Researcher: An isoleucine sits among glutamates on one helix of our target, a bacterial four helix bundle protein, making a greasy spot on a charged surface. The binder is a nanobody, and numbering runs sequentially along each chain rather than by an antibody scheme.

Target: MAKINSFEEINAWKESRDFNKAIYELTNRGDFEKDFDLKRQIRRASVSISSNIAEGFERNTNREFIHFLYVSKASAGEVRSQLYLALDLGYLEKEEFIILKEKIENISKMLSGFIKYLDN

Starting nanobody: QLQLVESGGGLVQPGGSLRLSCAASGFLFIFFEFAWVRQPHGKGLEYIATINALDGATWYSDSVKGRFTISRDNAKNTLYLQMNSLKPEDTAMYYCARLLKHNGQTTISYKGQGTQVTVSS

Structure prediction before any mutation:
């Protein structure tokens, strides 16, 4: 892994940024837009992924950074659960669900790999 | 609602050029690969060009390679096909197609209504 000078260089952060945009586009659409409770919950969880990566990076120790990366990973799990609910309610099509689920799972794998790297 | 709307077709002389557009709505455009496919009258569908979702890698059939260019504008949710050096055999209905890659297989998940391209002297 190359030297990282800013959180913008972290692959998990880059992927979560793109994912945030997708969640906002999805939740502004059709009946999802009108479900204020689920819309707010999934947006908060999605934004938390990128926000905690950035906050952890700006902390002083690897131990602190790892803590925030675990919070990001937990938020990724929360989003994945909420995507199943959105699918069941008809807020997105199955093909979109498959792609989004794969992307959030990849983000979670990136976070796990980064935690393991830092924990050495 | 999911839509793919092609435009830009028409009548053009051999050797001419056309630029086709495909406006997409109702789905997360940036996540999908796309193709242009064509159907000459009374014949089957032919894949002519594809463009993937993330790195923009393209593929072209031998029949159009070097003459046609596929591109995408993710900010405008629009797919393009620049067609140069058109030949009478390029006459066909042209469709924008959304592709789905799942378990290593690529299939058409949605196809638009098409736009007619006629190359005739």
């Amino acid at each position: 892994m190359a030297k990282i000078n800013s959180f913008e260089e972290i692959n998990a952060w880059k992927e979560s940024r793109d994912f945030n945009k997708a969640i906002y586009e999805l939740t502004n659409r059709g009946d999802f837009e009108k479900d204020f409770d689920l819309k707010r919950q999934i947006r908060r969880a999605s934004v938390s992924i990128s926000s905690n990566i950035a906050e952890g990076f700006e902390r002083n120790t690897n131990r602190e950074f790892i803590h925030f990366l675990y919070v990001s990973k937990a938020s990724a799990g929360e989003v994945r659960s909420q995507l199943y609910l959105a699918l069941d309610l008809g807020y997105l099509e199955k093909e979109e669900f498959i792609i989004l689920k794969e992307k959030i799972e990849n983000i979670s794998k990136m976070l796990s790999g980064f935690i393991k790297y830092l924990d050495n | 609602q999911l839509q793919l709307v092609e435009s830009g077709g028409g009548l053009v002389q051999p050797g001419g050029s056309l630029r086709l557009s495909c406006a997409a709505s109702g789905f997360l455009f940036i996540f999908f690969e796309f193709a242009w496919v064509r159907q000459p009258h009374g014949k089957g569908l032919e894949y002519i060009a594809t463009i993937n979702a993330l790195d923009g890698a393209t593929w072209y059939s031998d029949s159009v390679k070097g003459r046609f260019t596929i591109s995408r504008d993710n900010a405008k949710n629009t797919l393009y096909l620049q067609m140069n050096s058109l030949k009478p055999e390029d006459t066909a209905m042209y469709y924008c197609a959304r592709l789905l890659k799942h378990n290593g297989q690529t299939t058409i998940s949605y196809k638009g209504q098409g736009t007619q391209v006629t190359v005739s002297s």

How do they meet?

Modeller: The complexes are models and every binding outcome is predicted from them, so nothing here is measured. That isoleucine, target I99, lies against binder F31 and F32. F31 also touches target A22, L100 and K103, and F32 touches target E96. Binder L28 rests on target E25 and L100, with a backbone hydrogen bond to E96. From the nanobody's third loop, R98 forms salt bridges with target E93 and E95, binder L100 and S109 also engage E95, and binder H102 leans on target I98.

Researcher: What does the first trial, H102I, do?

Modeller: Computed binding stays about level. The histidine lies against target I98, whereas isoleucine finds no lasting partner, and binder F32 picks up target E95. The starting design remains the current lead.

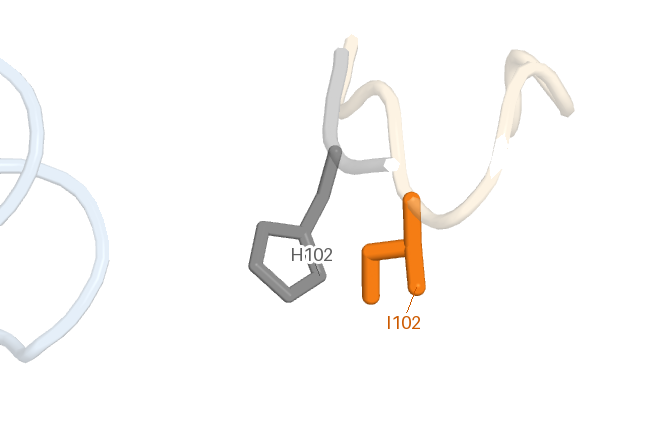
H102I, with the old binder overlaid on the new pose, the old side chain gray and the new orange; target residues are blue in close-ups, but none is near enough here. Only one of the repeated predictions is pictured each time, with dashes for its possible hydrogen bonds; the text follows the consensus of the predictions, so the two can differ.

Researcher: And leucine there, H102L?

Modeller: It is predicted to be harmless, with no gain to keep. Leucine also lets go of target I98, which suggests that the histidine's contact contributes little.

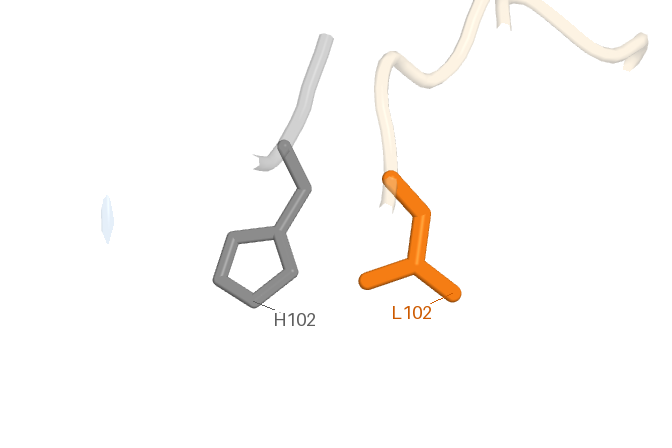
H102L, with the old binder overlaid on the new pose and no target residue near enough to draw.

Researcher: What about G26E?

Modeller: Expected affinity hardly moves. Glycine only grazes target R29 and E96, while glutamate settles against R29, and binder F32 again gains target E95. The opposite charges look suitable, but no salt bridge appears, and glycine stays.

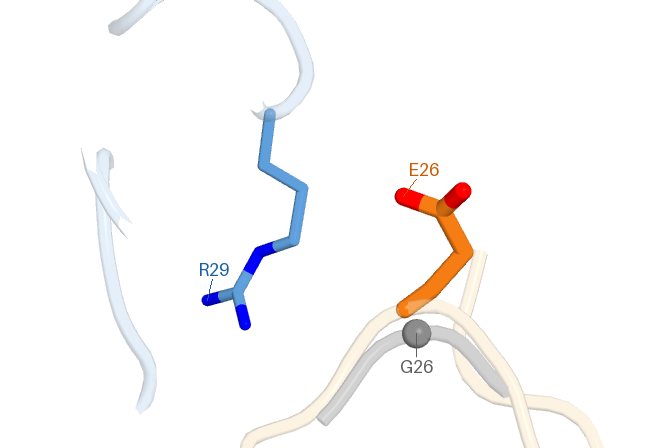
G26E beside target R29.

Researcher: How does F27D fare?

Modeller: Computed binding goes down, so phenylalanine stays. Its ring only brushes target R29, E93 and E96, yet with aspartate the binder cannot be placed reliably. A negative charge may be unwelcome near those glutamates, or the ring may support the binder's own loop.

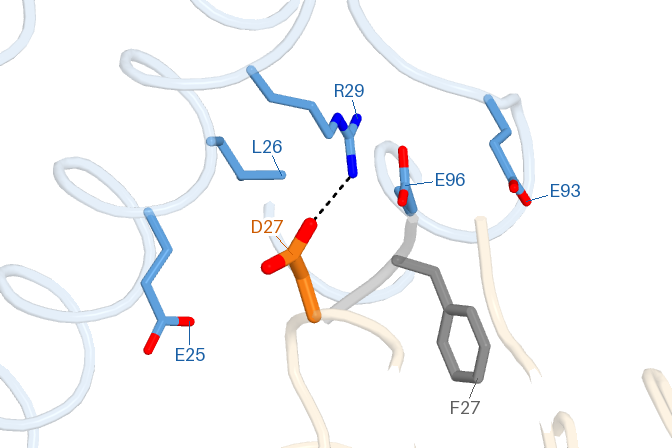
F27D with target E25, L26, R29, E93 and E96.

Researcher: What happens with I30K?

Modeller: This substitution is expected to enhance affinity, and it makes the new current lead. Isoleucine has no consistent target contact, and lysine ends up near target K21, a like charge that would ordinarily repel it. Binder F32 gains target E95, but that also happens in trials with no benefit, so the contacts do not explain the gain.

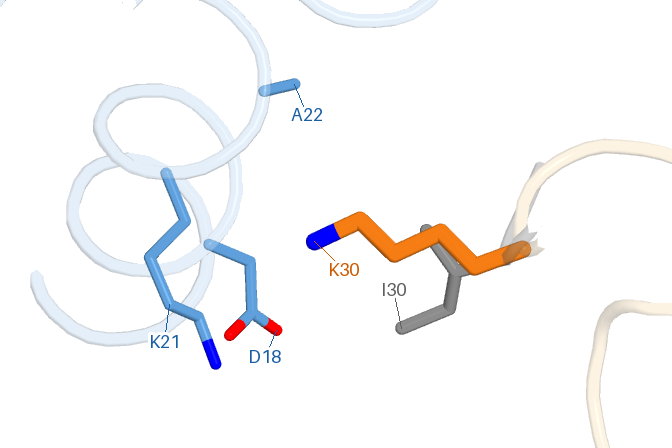
I30K with target D18, K21 and A22.

Researcher: With binder K30 in place, what does F32Y do?

Modeller: It is predicted to be very harmful and is dropped. Phenylalanine fits against target E95, E96 and I99, while the tyrosine variant has no dependable placement. The only addition is a hydroxyl, so I infer that this spot has little tolerance for extra length or polarity.

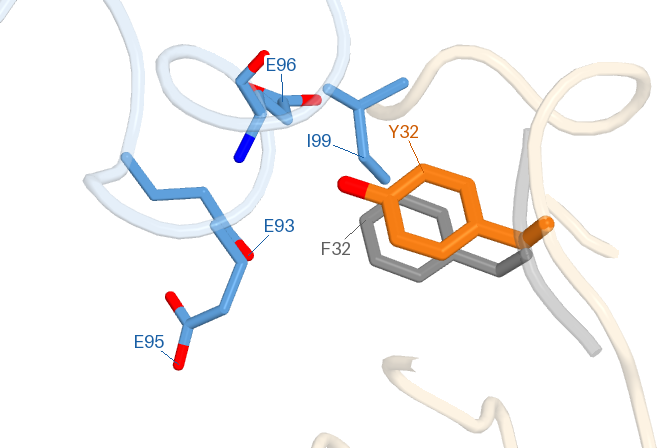
F32Y with target E93, E95, E96 and I99.

Researcher: And a positive charge with G26R?

Modeller: Computed binding is essentially unchanged, and the current lead stands. Glycine skims target R29 and E96, and arginine skims only R29. Binder F31 also loses target L100, at no evident cost.

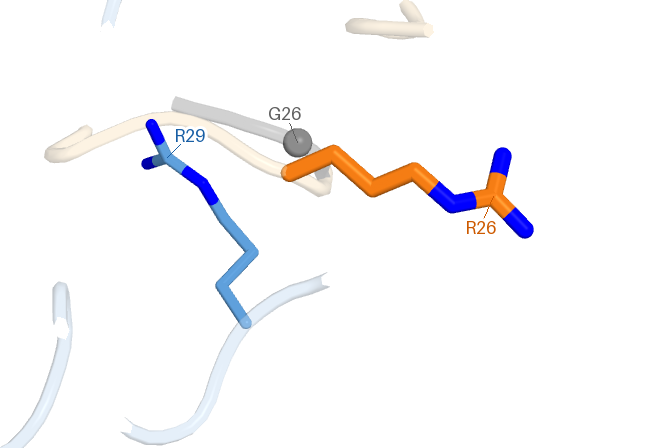
G26R beside target R29.

Researcher: What about proline, G26P?

Modeller: That is predicted to be neutral, so it is not kept. In place of glycine's glancing contacts, proline rests on target R29 and makes a backbone hydrogen bond to it. An added contact need not raise predicted affinity.

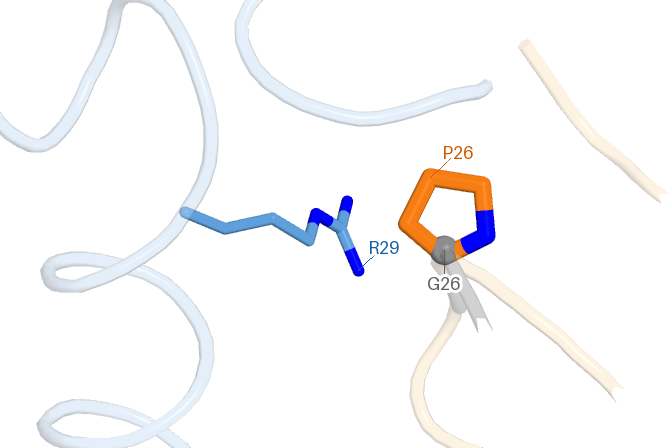
G26P beside target R29.

Researcher: What comes of F31L?

Modeller: Computed binding goes up, and the current lead becomes I30K+F31L. Leucine keeps the ring's contacts with target I99, L100 and K103 but gives up A22, which binder K30 now touches. Binder L28 trades target L100 for L26, and binder L100 reaches target I99. The smaller nonpolar side chain may let its neighbours seat better against the helices.

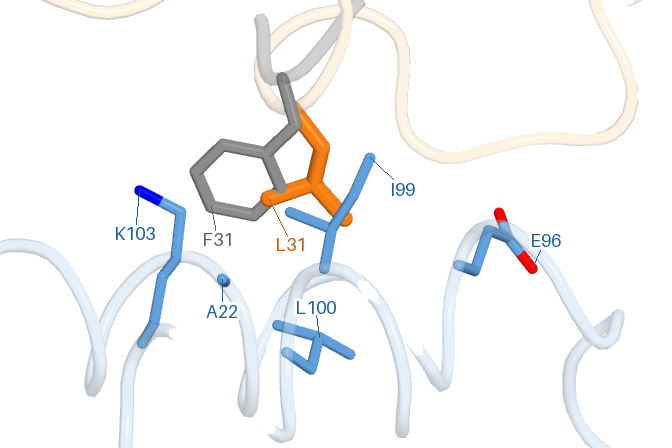
F31L with target A22, E96, I99, L100 and K103.

Researcher: How does G26E behave on this background?

Modeller: Again, no real change in affinity is expected. Glycine and glutamate both make only marginal contact with target R29 here, consistent with a position at the rim of the interface. Glycine is retained.

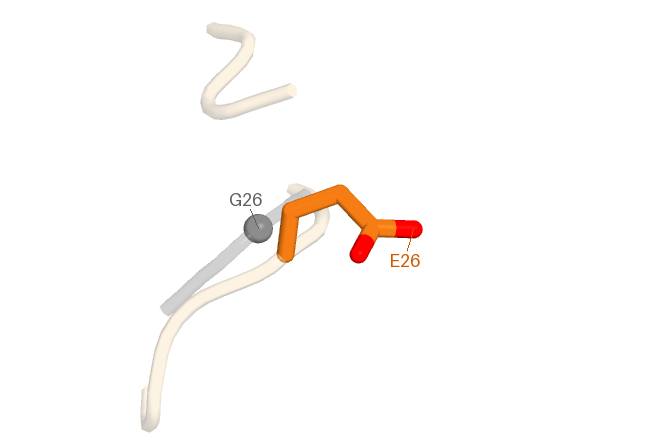
G26E, with no target residue near enough to draw.

Researcher: What about F32L?

Modeller: Computed binding goes down sharply, so binder F32 stays. The ring's fit against target E95, E96 and I99 gives way to an uncertain pose. Since leucine is nonpolar and tyrosine is aromatic, neither property alone seems enough, and the position probably needs phenylalanine's particular shape.

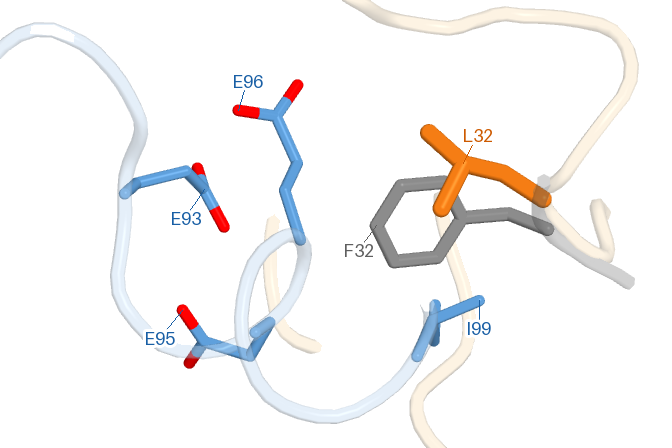
F32L with target E93, E95, E96 and I99.

Researcher: And L31R?

Modeller: It is expected to reduce affinity greatly and is discarded. Leucine nestles against target I99, L100 and K103, but with arginine no trustworthy arrangement emerges. A long, positive side chain plausibly suits neither that nonpolar patch nor the lysine bordering it.

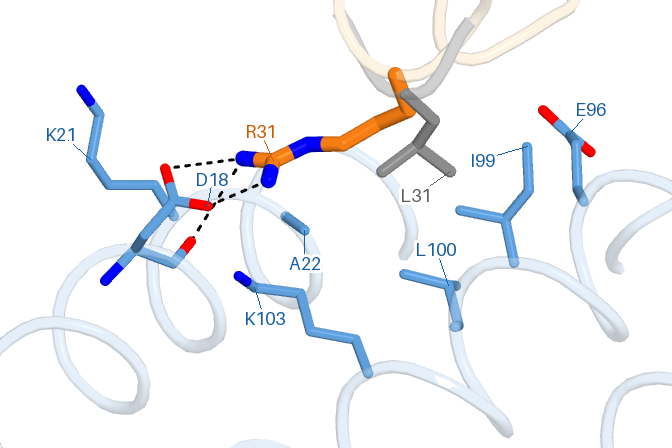
L31R with target residues including A22, I99, L100 and K103.

Researcher: What does F27N do?

Modeller: It is predicted to be strongly harmful, leaving the current lead as it is. Phenylalanine's light contacts with target R29, E93 and E96 are replaced by a complex that cannot be modelled with confidence. Asparagine is neutral, so charge repulsion cannot account for both this and the aspartate result. Loss of the ring's structural support could.

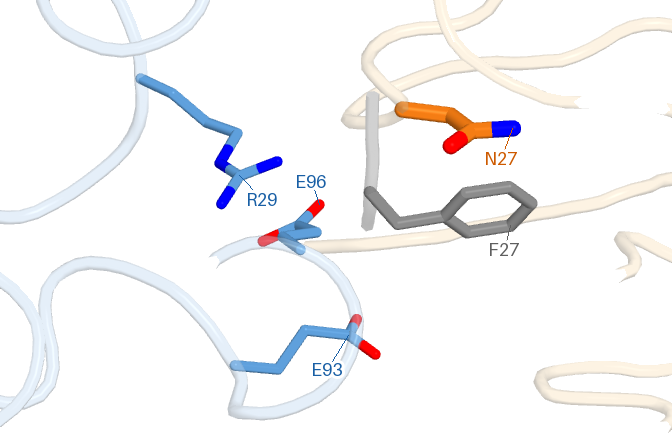
F27N with target R29, E93 and E96.

Researcher: In the binder's third loop, what about L100F?

Modeller: This one is predicted to be helpful, making I30K+F31L+L100F the current lead. Leucine touches target E95 and I99, and phenylalanine keeps both while adding I98. The broader ring probably covers more of the nonpolar surface on those adjacent isoleucines.

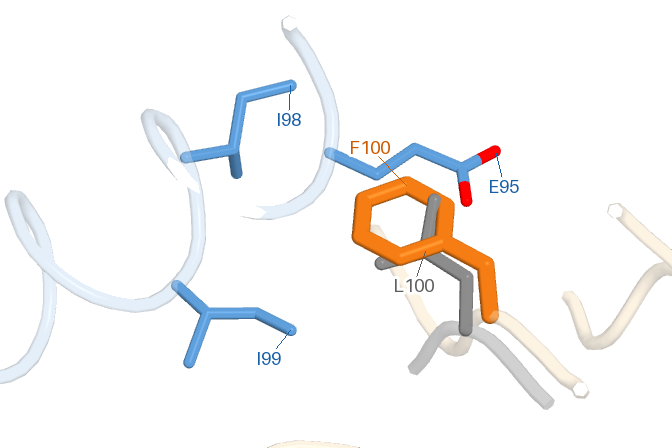
Binder L100F with target E95, I98 and I99.

Researcher: How does L28Q turn out?

Modeller: Computed binding goes down steeply, and leucine is kept. Glutamine preserves the backbone hydrogen bond to target E96, but leaves E25 and L26 to lie against A22 and hydrogen bond with its backbone. The new polar bond apparently cannot repay the lost leucine packing.

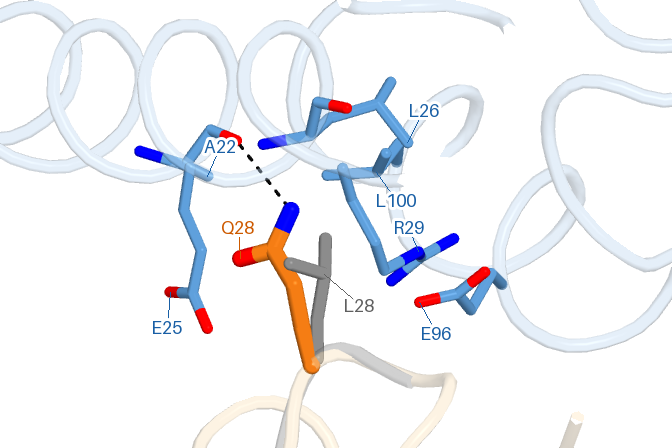
L28Q with target A22, E25, L26, R29, E96 and L100.

Researcher: What is the effect of L54E?

Modeller: It is predicted to be harmless but no better, and is not carried forward. Leucine makes no persistent target contact, while glutamate forms a salt bridge with target K103. Pairing exposed charges may only just offset the cost of taking water away from them.

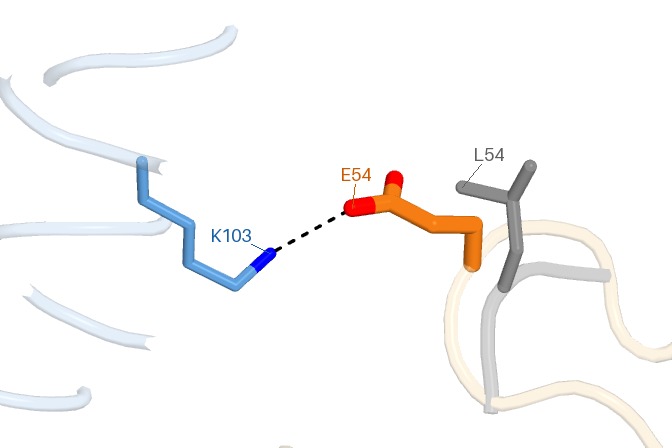
L54E beside target K103.

Researcher: And F27Y?

Modeller: Tyrosine is expected to reduce affinity substantially, so phenylalanine remains. The new ring presses on target E96, where the old one only brushes R29, E93 and E96. Those contacts alone do not explain the loss. Aspartate, asparagine and tyrosine all add polarity, so this position may need a wholly nonpolar ring to hold the loop in shape.

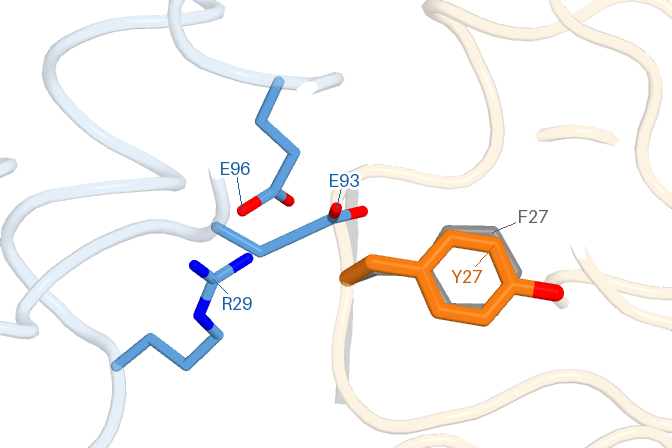
F27Y with target R29, E93 and E96.

Researcher: Which design comes out best overall?

Modeller: I30K+F31L+L100F, with computed binding far above the start and a confidently modelled interface.

Its sequence: QLQLVESGGGLVQPGGSLRLSCAASGFLFKLFEFAWVRQPHGKGLEYIATINALDGATWYSDSVKGRFTISRDNAKNTLYLQMNSLKPEDTAMYYCARLFKHNGQTTISYKGQGTQVTVSS

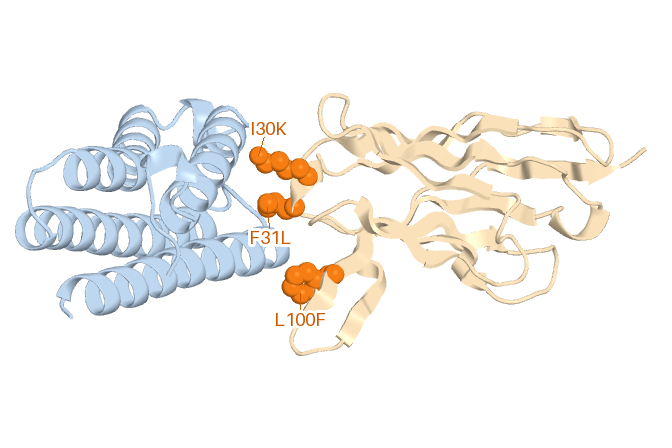
The whole final complex, with the target pale blue, the binder pale orange and the side chains of I30K+F31L+L100F as orange spheres.

Researcher: So what does this target want from a binder?

Modeller: The predictions favor closely fitted nonpolar side chains around target I99: leucine at binder position 31 and phenylalanine at 32 and 100. They also favor binder L28 against target E25 and L26, along with binder F27 and K30, whose value the contacts leave unexplained. Beside that core, binder R98 pairs with target E93 and E95, and binder S109 hydrogen bonds to E95, though no trial tests either. Binder H102 ends up hydrogen bonded to target E102, but is replaceable in the starting design.

Binder positions 26 and 54 tolerate the substitutions tried, without predicted gain even when new contacts form. What the predictions disfavor is polarity at binder 27 or 28, arginine at 31, and either a hydroxyl or the loss of the ring at 32.